Antibody substitutions at the surface of a YCII-related domain

The target is a YCII-related domain-containing protein from Actinomycetes: MDFVLLIHGDEMLWDAFSESERTRMAEAHRQFGRAMVMAGVKVKYGAGLTRSREGKLVRPDGPAVAGPYAVGREQIGGIWIIEVKSAEEAEAWARKMPYAPGDIVEVRPCDPTA

The starting antibody Fv, with its heavy (H:) and light (L:) chains each numbered sequentially, is: VH: QVQLQESGPGLVKPSETLSLTCTVSGFSVSSSFLHWVRQAPGKGLEWLGVIFYDGYTVYNTPFTSRLTISVDTSKNQFSLKLSSVTAADTAVYYCARQVGAPLEHWGQGTLVTVSS VL: EIVLTQSPDFQSVTPKEKVTITCRASQSVADFLHWYQQKPDQSPKLLIKHADELHSGIPSRFSGSGSGTDFTLTINSLEAEDAATYYCQQVMDVTLTFGQGTKLEIK

Predicted complex (target, then binder):
């Protein structure tokens, strides 16, 4: 079963990280990916996202406009897509992910018919 | 048919480097996660480390300063080097292949004795 | 590091009896726990994967159960050939660990 792990957090707290803190978090996420792979989890994708202000909102009938989609400090900052046996496995891995203060991971199953 | 076979000297002197090779068949070393595990006489299994398909290595904490695991894709082999050995390193050494999560395929093991 | 503690360390058993071996993890490993059998002078052999999945070719008298921190290996009608040492193993972080082993001997 495929699951999406969506990292939500406060972009102002992320912007306050020093360069060394950013490097440590990037390495912690690489290690998280390695731990999953070593455990036999199929990691289909993993990426950190740029800040929401660098995104574009696109409608079928208009020009692209700057994001974020929803106004506020809480934004999506990263994504993992993993194949595991159950939601319980996905949630167990979500608990082991590196968290910045205030981060929350949303665990969502992928629709196999879509 | 998957096979793993350990080879190397059965006797190593204290302070020297223990060097072992695992020759594999039925799969490519470049497509697998490959482990070394040892077992001192009368004791339990002790994991030493793993090499990932991309060359990344993870070593068990007590061995990080002494252990090197490497791969030779042209010979379909991977190897272990353990430096500065003592009598405590006397053990049967196993190579093993990870399939999914568990260590599914194991070599027959080779005894290495560290003695003067 | 996740420590796995097996119980008992040793058990003398009678053929056809039910045998239960436990493994306790120092922190949750979900179902990422595997069981191995090692007969005297042989390499370890995979028995159970993901806590309860019987590996191909393993007799159905073997079963596993548990999740999180508490796991059980059961042999429902012991045979003489089952005299061996049994190990649990986890990898929920990058450090792989084994339990200390449970040795079964036939009476």
């Amino acid at each position: 079963m495929d699951f999406v792990l969506l990292i939500h957090g406060d972009e102002m707290l992320w912007d306050a990280f020093s360069e060394s803190e950013r490097t440590r978090m990037a390495e912690a996420h690489r290690q998280f990916g390695r731990a999953m792979v070593m455990a036999g989890v199929k990691v289909k994708y993993g990426a950190g996202l740029t800040r929401s202000r660098e995104g574009k909102l696109v409608r079928p009938d208009g020009p692209a406009v700057a994001g974020p989609y929803a106004v506020g400090r809480e934004q999506i900052g990263g994504i993992w897509i993993i194949e595991v046996k159950s939601a319980e496995e996905a949630e167990a891995w979500a608990r082991k992910m590196p968290y910045a203060p205030g981060d929350i991971v949303e665990v969502r199953p992928c629709d196999p018919t879509a | 048919q998957v096979q793993l076979q350990e080879s190397g000297p059965g006797l190593v002197k204290p302070s020297e480097t223990l060097s072992l090779t695992c020759t594999v068949s039925g799969f490519s070393v470049s497509s697998s996660f490959l482990h070394w595990v040892r077992q001192a006489p009368g004791k339990g299994l002790e994991w030493l480390g793993v090499i990932f398909y991309d060359g990344y290595t993870v070593y068990n904490t007590p061995f990080t300063s002494r252990l090197t695991i490497s791969v030779d894709t042209s010979k379909n082999q991977f190897s272990l080097k353990l430096s500065s050995v003592t009598a405590a390193d006397t053990a049967v050494y196993y190579c093993a292949r990870q399939v999914g999560a568990p260590l599914e395929h194991w070599g027959q093991g080779t005894l290495v004795t560290v003695s003067s | 590091e996740i420590v796995l503690t097996q119980s008992p360390d040793f058990q003398s058993v009678t053929p056809k009896e039910k045998v239960t071996i436990t493994c306790r993890a120092s922190q949750s490993v979900a179902d990422f726990l595997h069981w191995y059998q090692q007969k005297p002078d042989q390499s370890p052999k995979l028995l159970i994967k993901h806590a309860d999945e019987l590996h191909s070719g393993i007799p159905s008298r073997f079963s596993g159960s548990g999740s999180g921190t508490d796991f059980t290996l059961t042999i429902n009608s012991l045979e003489a050939e089952d005299a061996a040492t049994y190990y649990c193993q986890q990898v929920m972080d990058v450090t792989l660990t084994f339990g200390q082993g449970t040795k079964l001997e036939i009476k």

All structures and outcomes here are computed rather than measured, with each effect drawn from a comparison of predicted interfaces.

1. Judged against the starting design, H:V50L+H:Q98W+L:F32H+L:V91I confers greatly diminished predicted binding. Originally, H:V50 and L:V91 rest against target M38, H:Q98 hydrogen-bonds to that residue's backbone, and L:F32 lies against target A39, V41, E89 and W93. The variant cannot be placed reliably on the target. Crowding around M38 and a more polar ring at L:32 are both plausible causes.

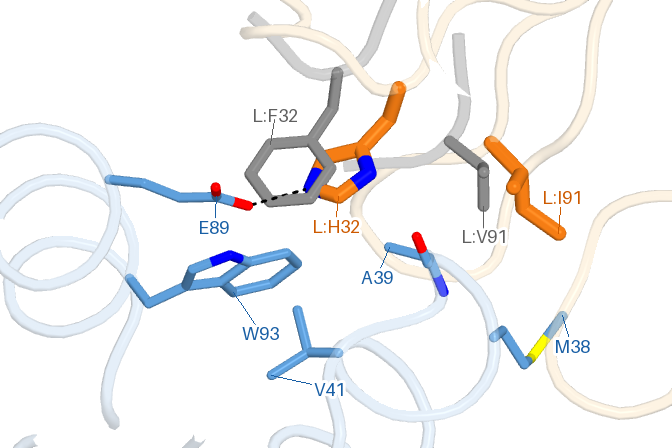
L:F32H and L:V91I are shown with old side chains in gray, new ones in orange, and target M38, A39, V41, E89 and W93 in blue. The close-ups each come from a single predicted structure, whose polar contacts are dashed; some don't hold up in repeat predictions, and the text doesn't count them.

2. Given H:F52S+L:D31E+L:H50E+L:D93I, binding is expected to be much weaker than for the starting design, still the current lead. The substitutions remove the H:F52 ring from target R34, lengthen the salt-bridge partner of target K85, and alter the marginal contacts L:H50 and L:D93. No dependable complex emerges. Lost packing or extra negative charge near target E89 may contribute.

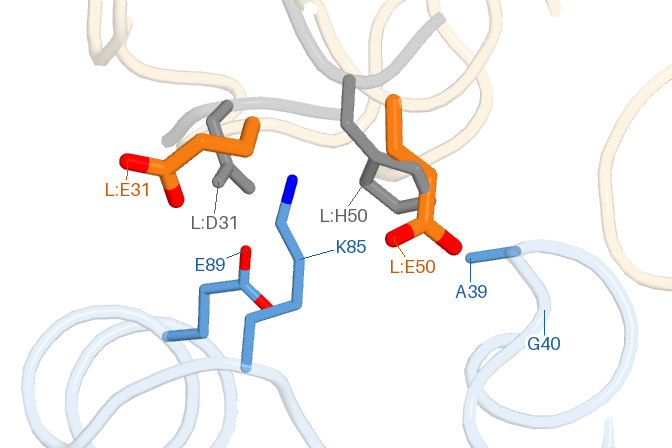
L:H50E and L:D31E appear beside target A39, G40, K85 and E89.

3. The L:F32R+L:D52I variant's modelled binding falls far below that of the current lead, and its position on the target is uncertain. L:D52 only grazes target K85, so suspicion falls on L:32 in CDR-L1. A flexible, charged arginine is probably a poor replacement for a ring lying on largely nonpolar surface.

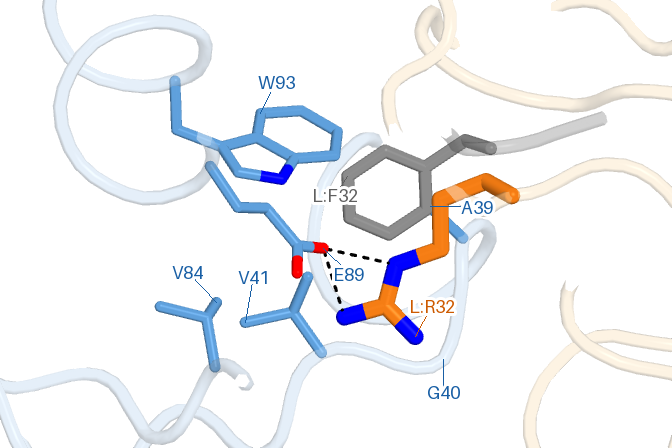
L:F32R is drawn with target A39, V41, E89 and W93.

4. The binder with H:Y56Q+L:F32R+L:H50W+L:M92W should, by prediction, bind far less avidly than the current lead. In the lead, H:Y56 hydrogen-bonds to target Q31 and leans on R34, while L:M92 covers target A92, W93 and K96. The variant has no trustworthy binding geometry. Because the suspect L:F32R recurs, little can be concluded about the other substitutions.

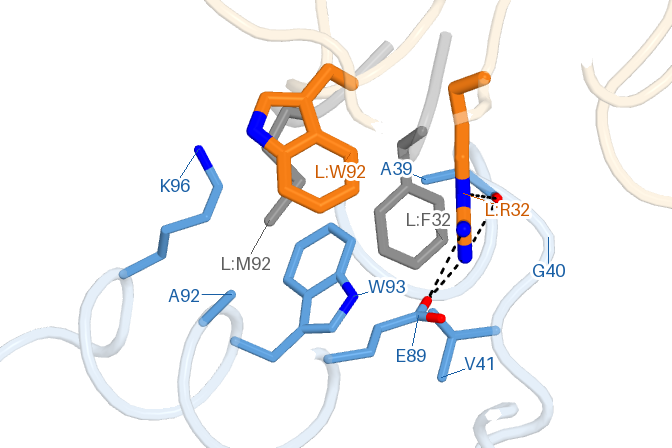
L:F32R and L:M92W are shown near target A39, V41, E89, A92, W93 and K96.

5. Relative to the current lead, H:F33L+H:F52W+H:Y56F+L:D93K confers diminished computed binding. H:L33 and H:W52 both reach target V37 and M38, but H:F56 lacks the hydroxyl that bonded to Q31. L:K93 merely brushes target K96, and L:V91 loses M38 while L:V94 loses R34 and A35. Broader heavy-chain packing apparently fails to offset these losses.

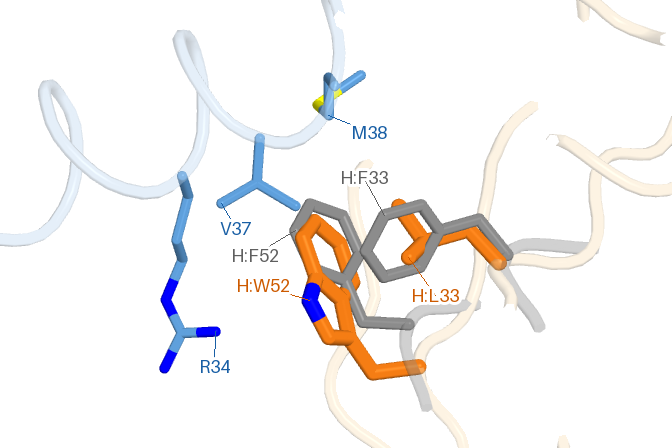
H:F52W and H:F33L appear with target R34, V37 and M38.

6. With H:V50W+L:A30E, expected binding is greatly diminished from that of the current lead. H:V50 in CDR-H2 sits directly against target M38, whereas L:A30 scarcely reaches target A92. The indole may be too bulky for the space around the methionine, although there is no reliable structure to confirm a clash.

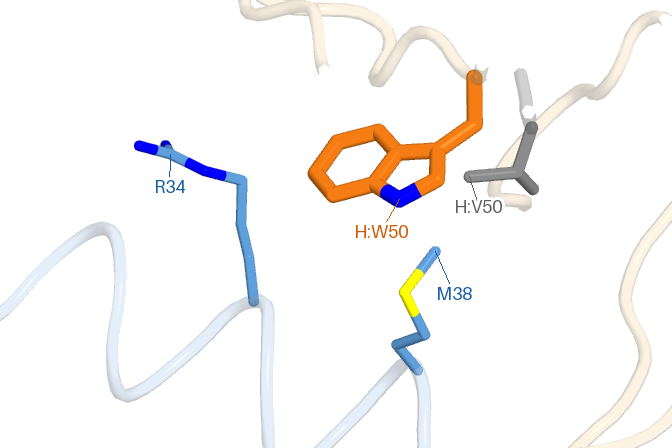
H:V50W is shown beside target R34 and M38.

7. The L:L96W variant's predicted binding outperforms that of the current lead, and the substitution is carried forward. Leucine at this CDR-L3 position hardly reaches target M38, while tryptophan packs against it. The broad indole probably fills space beside the methionine, whose sulfur-containing side chain suits aromatic partners. Elsewhere, H:Y56 gains a hydrogen bond to target R34 and H:A101 meets A39, although L:V91 lets go of M38.

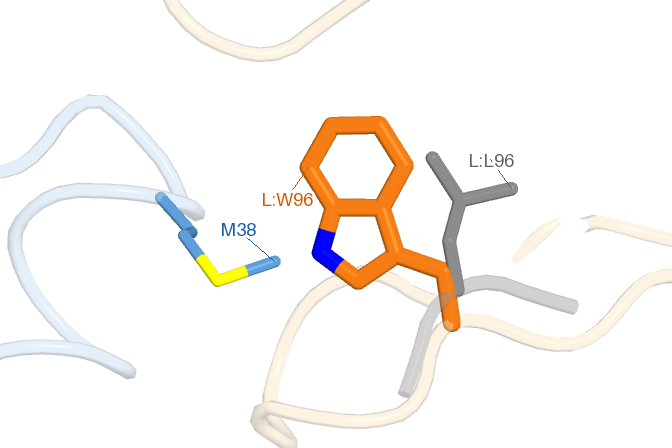
L:L96W is drawn with target M38.

8. The binder with H:Q98Y+L:F32V+L:E53W+L:V94L is expected to bind much less avidly than the current lead. L:V32 keeps target E89 but gives up A39, V41 and W93, and L:W53 replaces a salt bridge to target K85 with simple packing. H:Y98 bonds to the target backbone at G40 instead of M38, and L:L94 trades M38 for Q31. New contacts, including a salt bridge from H:D54 to target R34, evidently do not compensate.

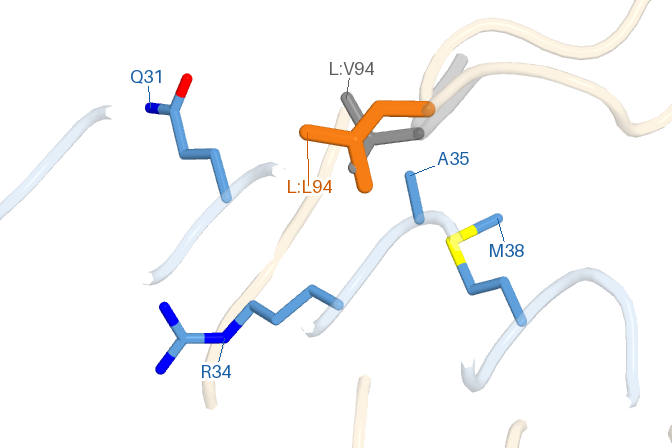
L:V94L appears with target Q31, R34, A35 and M38.

9. Judged against the current lead, L:M92V confers sharply diminished predicted binding. The CDR-L3 methionine lies across A92, W93 and K96 on a target helix, and this substitution alone leaves the complex without a credible arrangement. Valine, short and branched near the backbone, probably cannot span that surface.

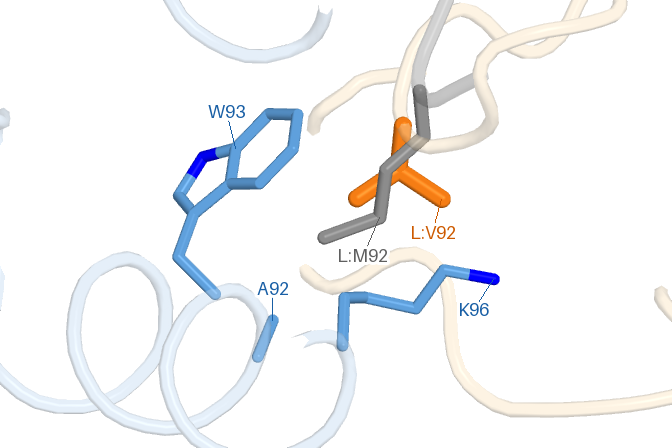
L:M92V is shown with target A92, W93 and K96.

10. Given L:F32I+L:D52S, binding is expected to be far weaker than for the current lead, with no well-defined placement. L:D52 is peripheral, so losing the L:F32 ring is the likelier cause. Isoleucine is also nonpolar, which suggests that the patch around target V41 and W93 needs a flat aromatic shape as well as hydrophobicity.

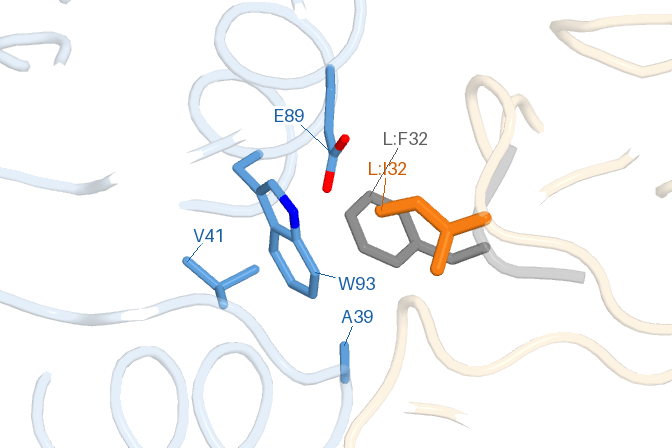
L:F32I is drawn beside target A39, V41, E89 and W93.

11. The H:A101S+L:F32Y variant's modelled binding surpasses that of the current lead, and both substitutions are kept. L:Y32 preserves the phenylalanine's packing and adds hydrogen bonds to target E89 and W93. In CDR-H3, H:S101 turns a packing contact with target A39 into a hydrogen bond to its backbone. Each added hydroxyl finds a polar partner at little cost in bulk, though their contributions cannot be separated.

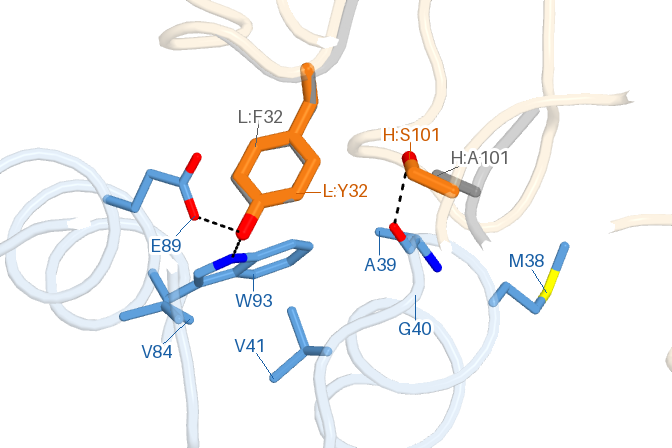
L:F32Y and H:A101S appear with target M38, A39, V41, E89 and W93.

12. The binder with H:V58P+H:G100P is predicted to bind less avidly than the current lead. H:P58 largely withdraws from target M38, which H:F33 also loses, and H:P100 retains only a faint contact with target G40. Although H:F52 and H:D54 gain contacts with target R34, thinner packing around M38 or proline's constraints on the loops may matter more.

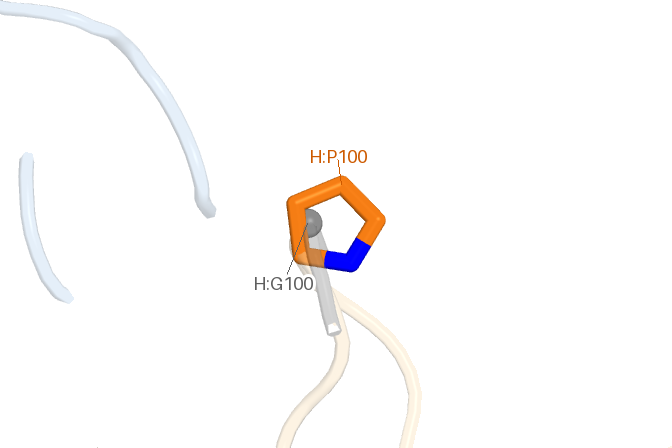
H:G100P is shown with no target residue close enough to be drawn.

13. Compared with the current lead, H:S101Y+L:D31Y+L:H50D+L:V91I confers much poorer computed binding, and the variant's contacts cannot be assigned with confidence. Bulky tyrosines replace the serine bonded to target A39 and the aspartate paired with K85. L:D50 adds an acid near target E89, and L:I91 adds bulk beside A39. Any of these could be responsible.

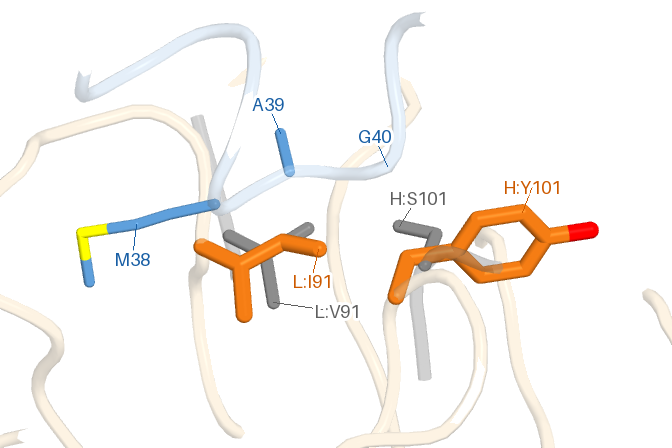
H:S101Y and L:V91I are drawn with target M38, A39 and G40.

14. Given H:Y53P+H:Y56D+H:V58E+L:M92F, expected binding is improved, and this variant becomes the current lead. In CDR-H2, H:D56 replaces packing on target R34 with a salt bridge, and H:E58 pairs with the same arginine while keeping contact with M38. The H:T57 backbone also bonds to R34. L:F92 covers the same target residues as the methionine and adds a backbone hydrogen bond to K96, which now pairs with L:D93. Better charge complementarity is a likely explanation, but no substitution is isolated, and H:P53 makes no persistent target contact.

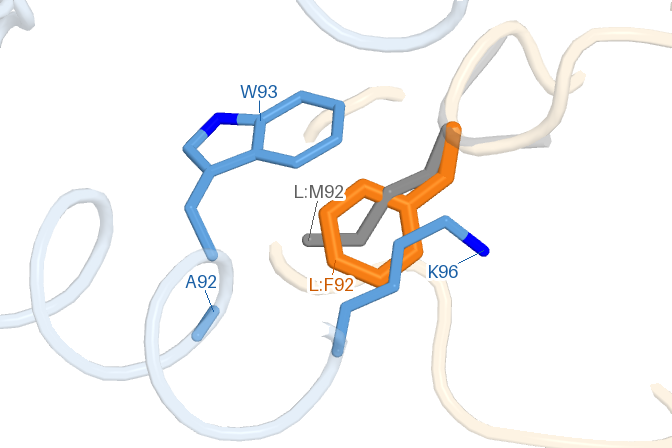
L:M92F is shown beside target A92, W93 and K96.

15. The H:S101L+L:D31S+L:H50R+L:D52N variant underperforms the current lead in predicted binding. H:L101 touches target G40 but forfeits the hydrogen bond to A39, and L:N52 is out of steady contact. L:S31 and L:R50 both engage target E89, yet K85 loses its salt bridge to L:31 and acquires a positive neighbour. Serving E89 at the expense of K85 appears to be a poor exchange.

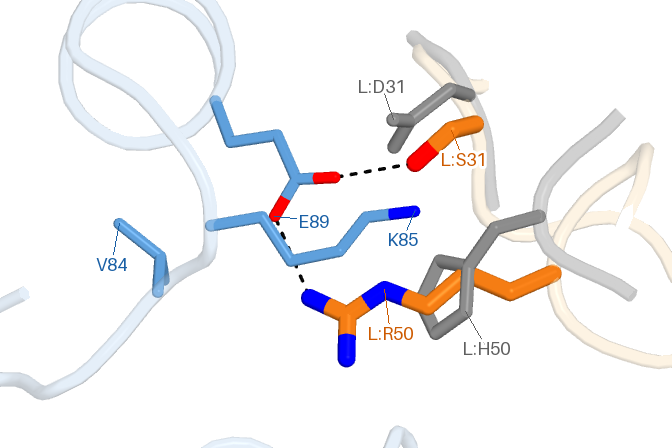
L:H50R and L:D31S appear with target V84, K85 and E89.

16. The binder with L:V94F+L:W96I should, as modelled, bind less avidly than the current lead. L:V94 spans target R34, A35 and M38, whereas the larger phenylalanine meets only A35. L:I96 still contacts M38, but without an aromatic face. The hydrogen bond and salt bridge to target K96 also disappear, suggesting that CDR-L3 sits differently.

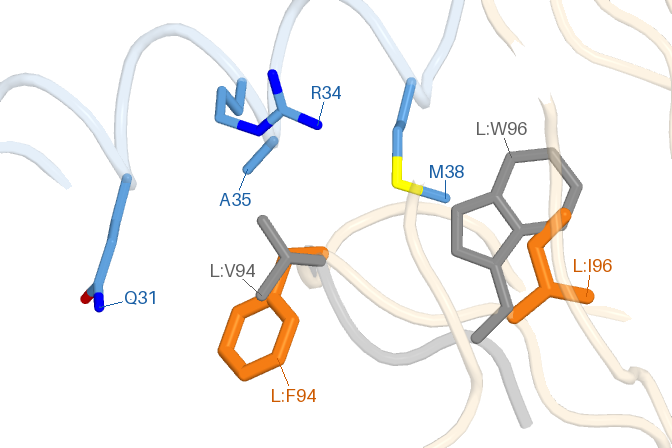
L:V94F and L:W96I are drawn with target Q31, R34, A35 and M38.

17. Judged against the current lead, H:F52V+L:Y32W confers diminished predicted binding. H:V52 loses the phenylalanine's hold on target R34 and M38. L:W32 maintains the tyrosine's packing but not its hydrogen bonds to target E89 and W93. Either loss could explain the decline.

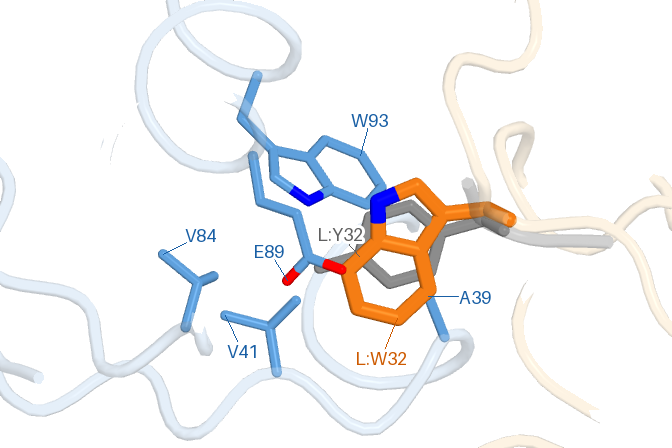
L:Y32W is shown with target A39, V41, V84, E89 and W93.

The best design is that of trial 14, which is predicted to bind far better than the start. It carries H:Y53P+H:Y56D+H:V58E+H:A101S+L:F32Y+L:M92F+L:L96W.

Its sequence is: VH: QVQLQESGPGLVKPSETLSLTCTVSGFSVSSSFLHWVRQAPGKGLEWLGVIFPDGDTEYNTPFTSRLTISVDTSKNQFSLKLSSVTAADTAVYYCARQVGSPLEHWGQGTLVTVSS VL: EIVLTQSPDFQSVTPKEKVTITCRASQSVADYLHWYQQKPDQSPKLLIKHADELHSGIPSRFSGSGSGTDFTLTINSLEAEDAATYYCQQVFDVTWTFGQGTKLEIK

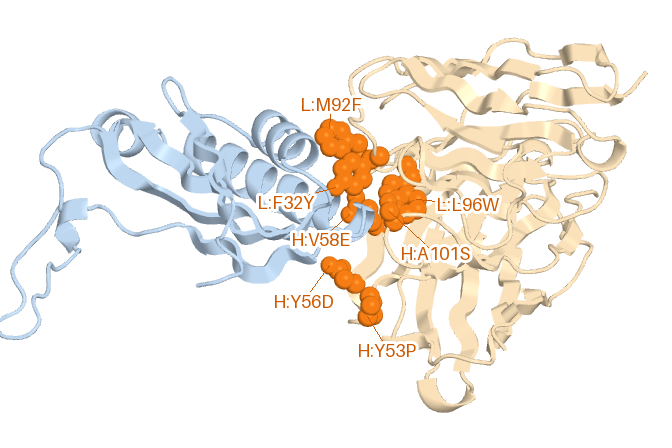
The whole final complex is shown with the target in pale blue, the binder in pale orange, and side chains that differ from the start as orange spheres.

The predictions favor a binder that encloses target M38 in close-fitting nonpolar side chains: aromatic rings at H:47, H:52 and L:96, and compact valines at H:50 and L:94. Of the retained substitutions, only L:L96W shows its benefit in isolation. On the target surface around W93, the preferred residues are tyrosine at L:32, which both packs and hydrogen-bonds, and a hydrophobic side chain with reach at L:92, such as phenylalanine or methionine.

Around this core, the predictions favor acids facing the target's basic residues: H:D56 and H:E58 for R34, L:D31 and L:E53 for K85, and L:D93 for K96. Polar H:Q98 and H:S101 suit the target backbone at M38 and A39.

The clearest thing to avoid is valine at L:92. On the weaker evidence of combined substitutions, the predictions also disfavor aliphatic or basic residues at L:32, small ones at H:52, extra bulk at H:50, H:98, L:91 or L:94, large side chains at H:101, and loss of the acids beside target K85.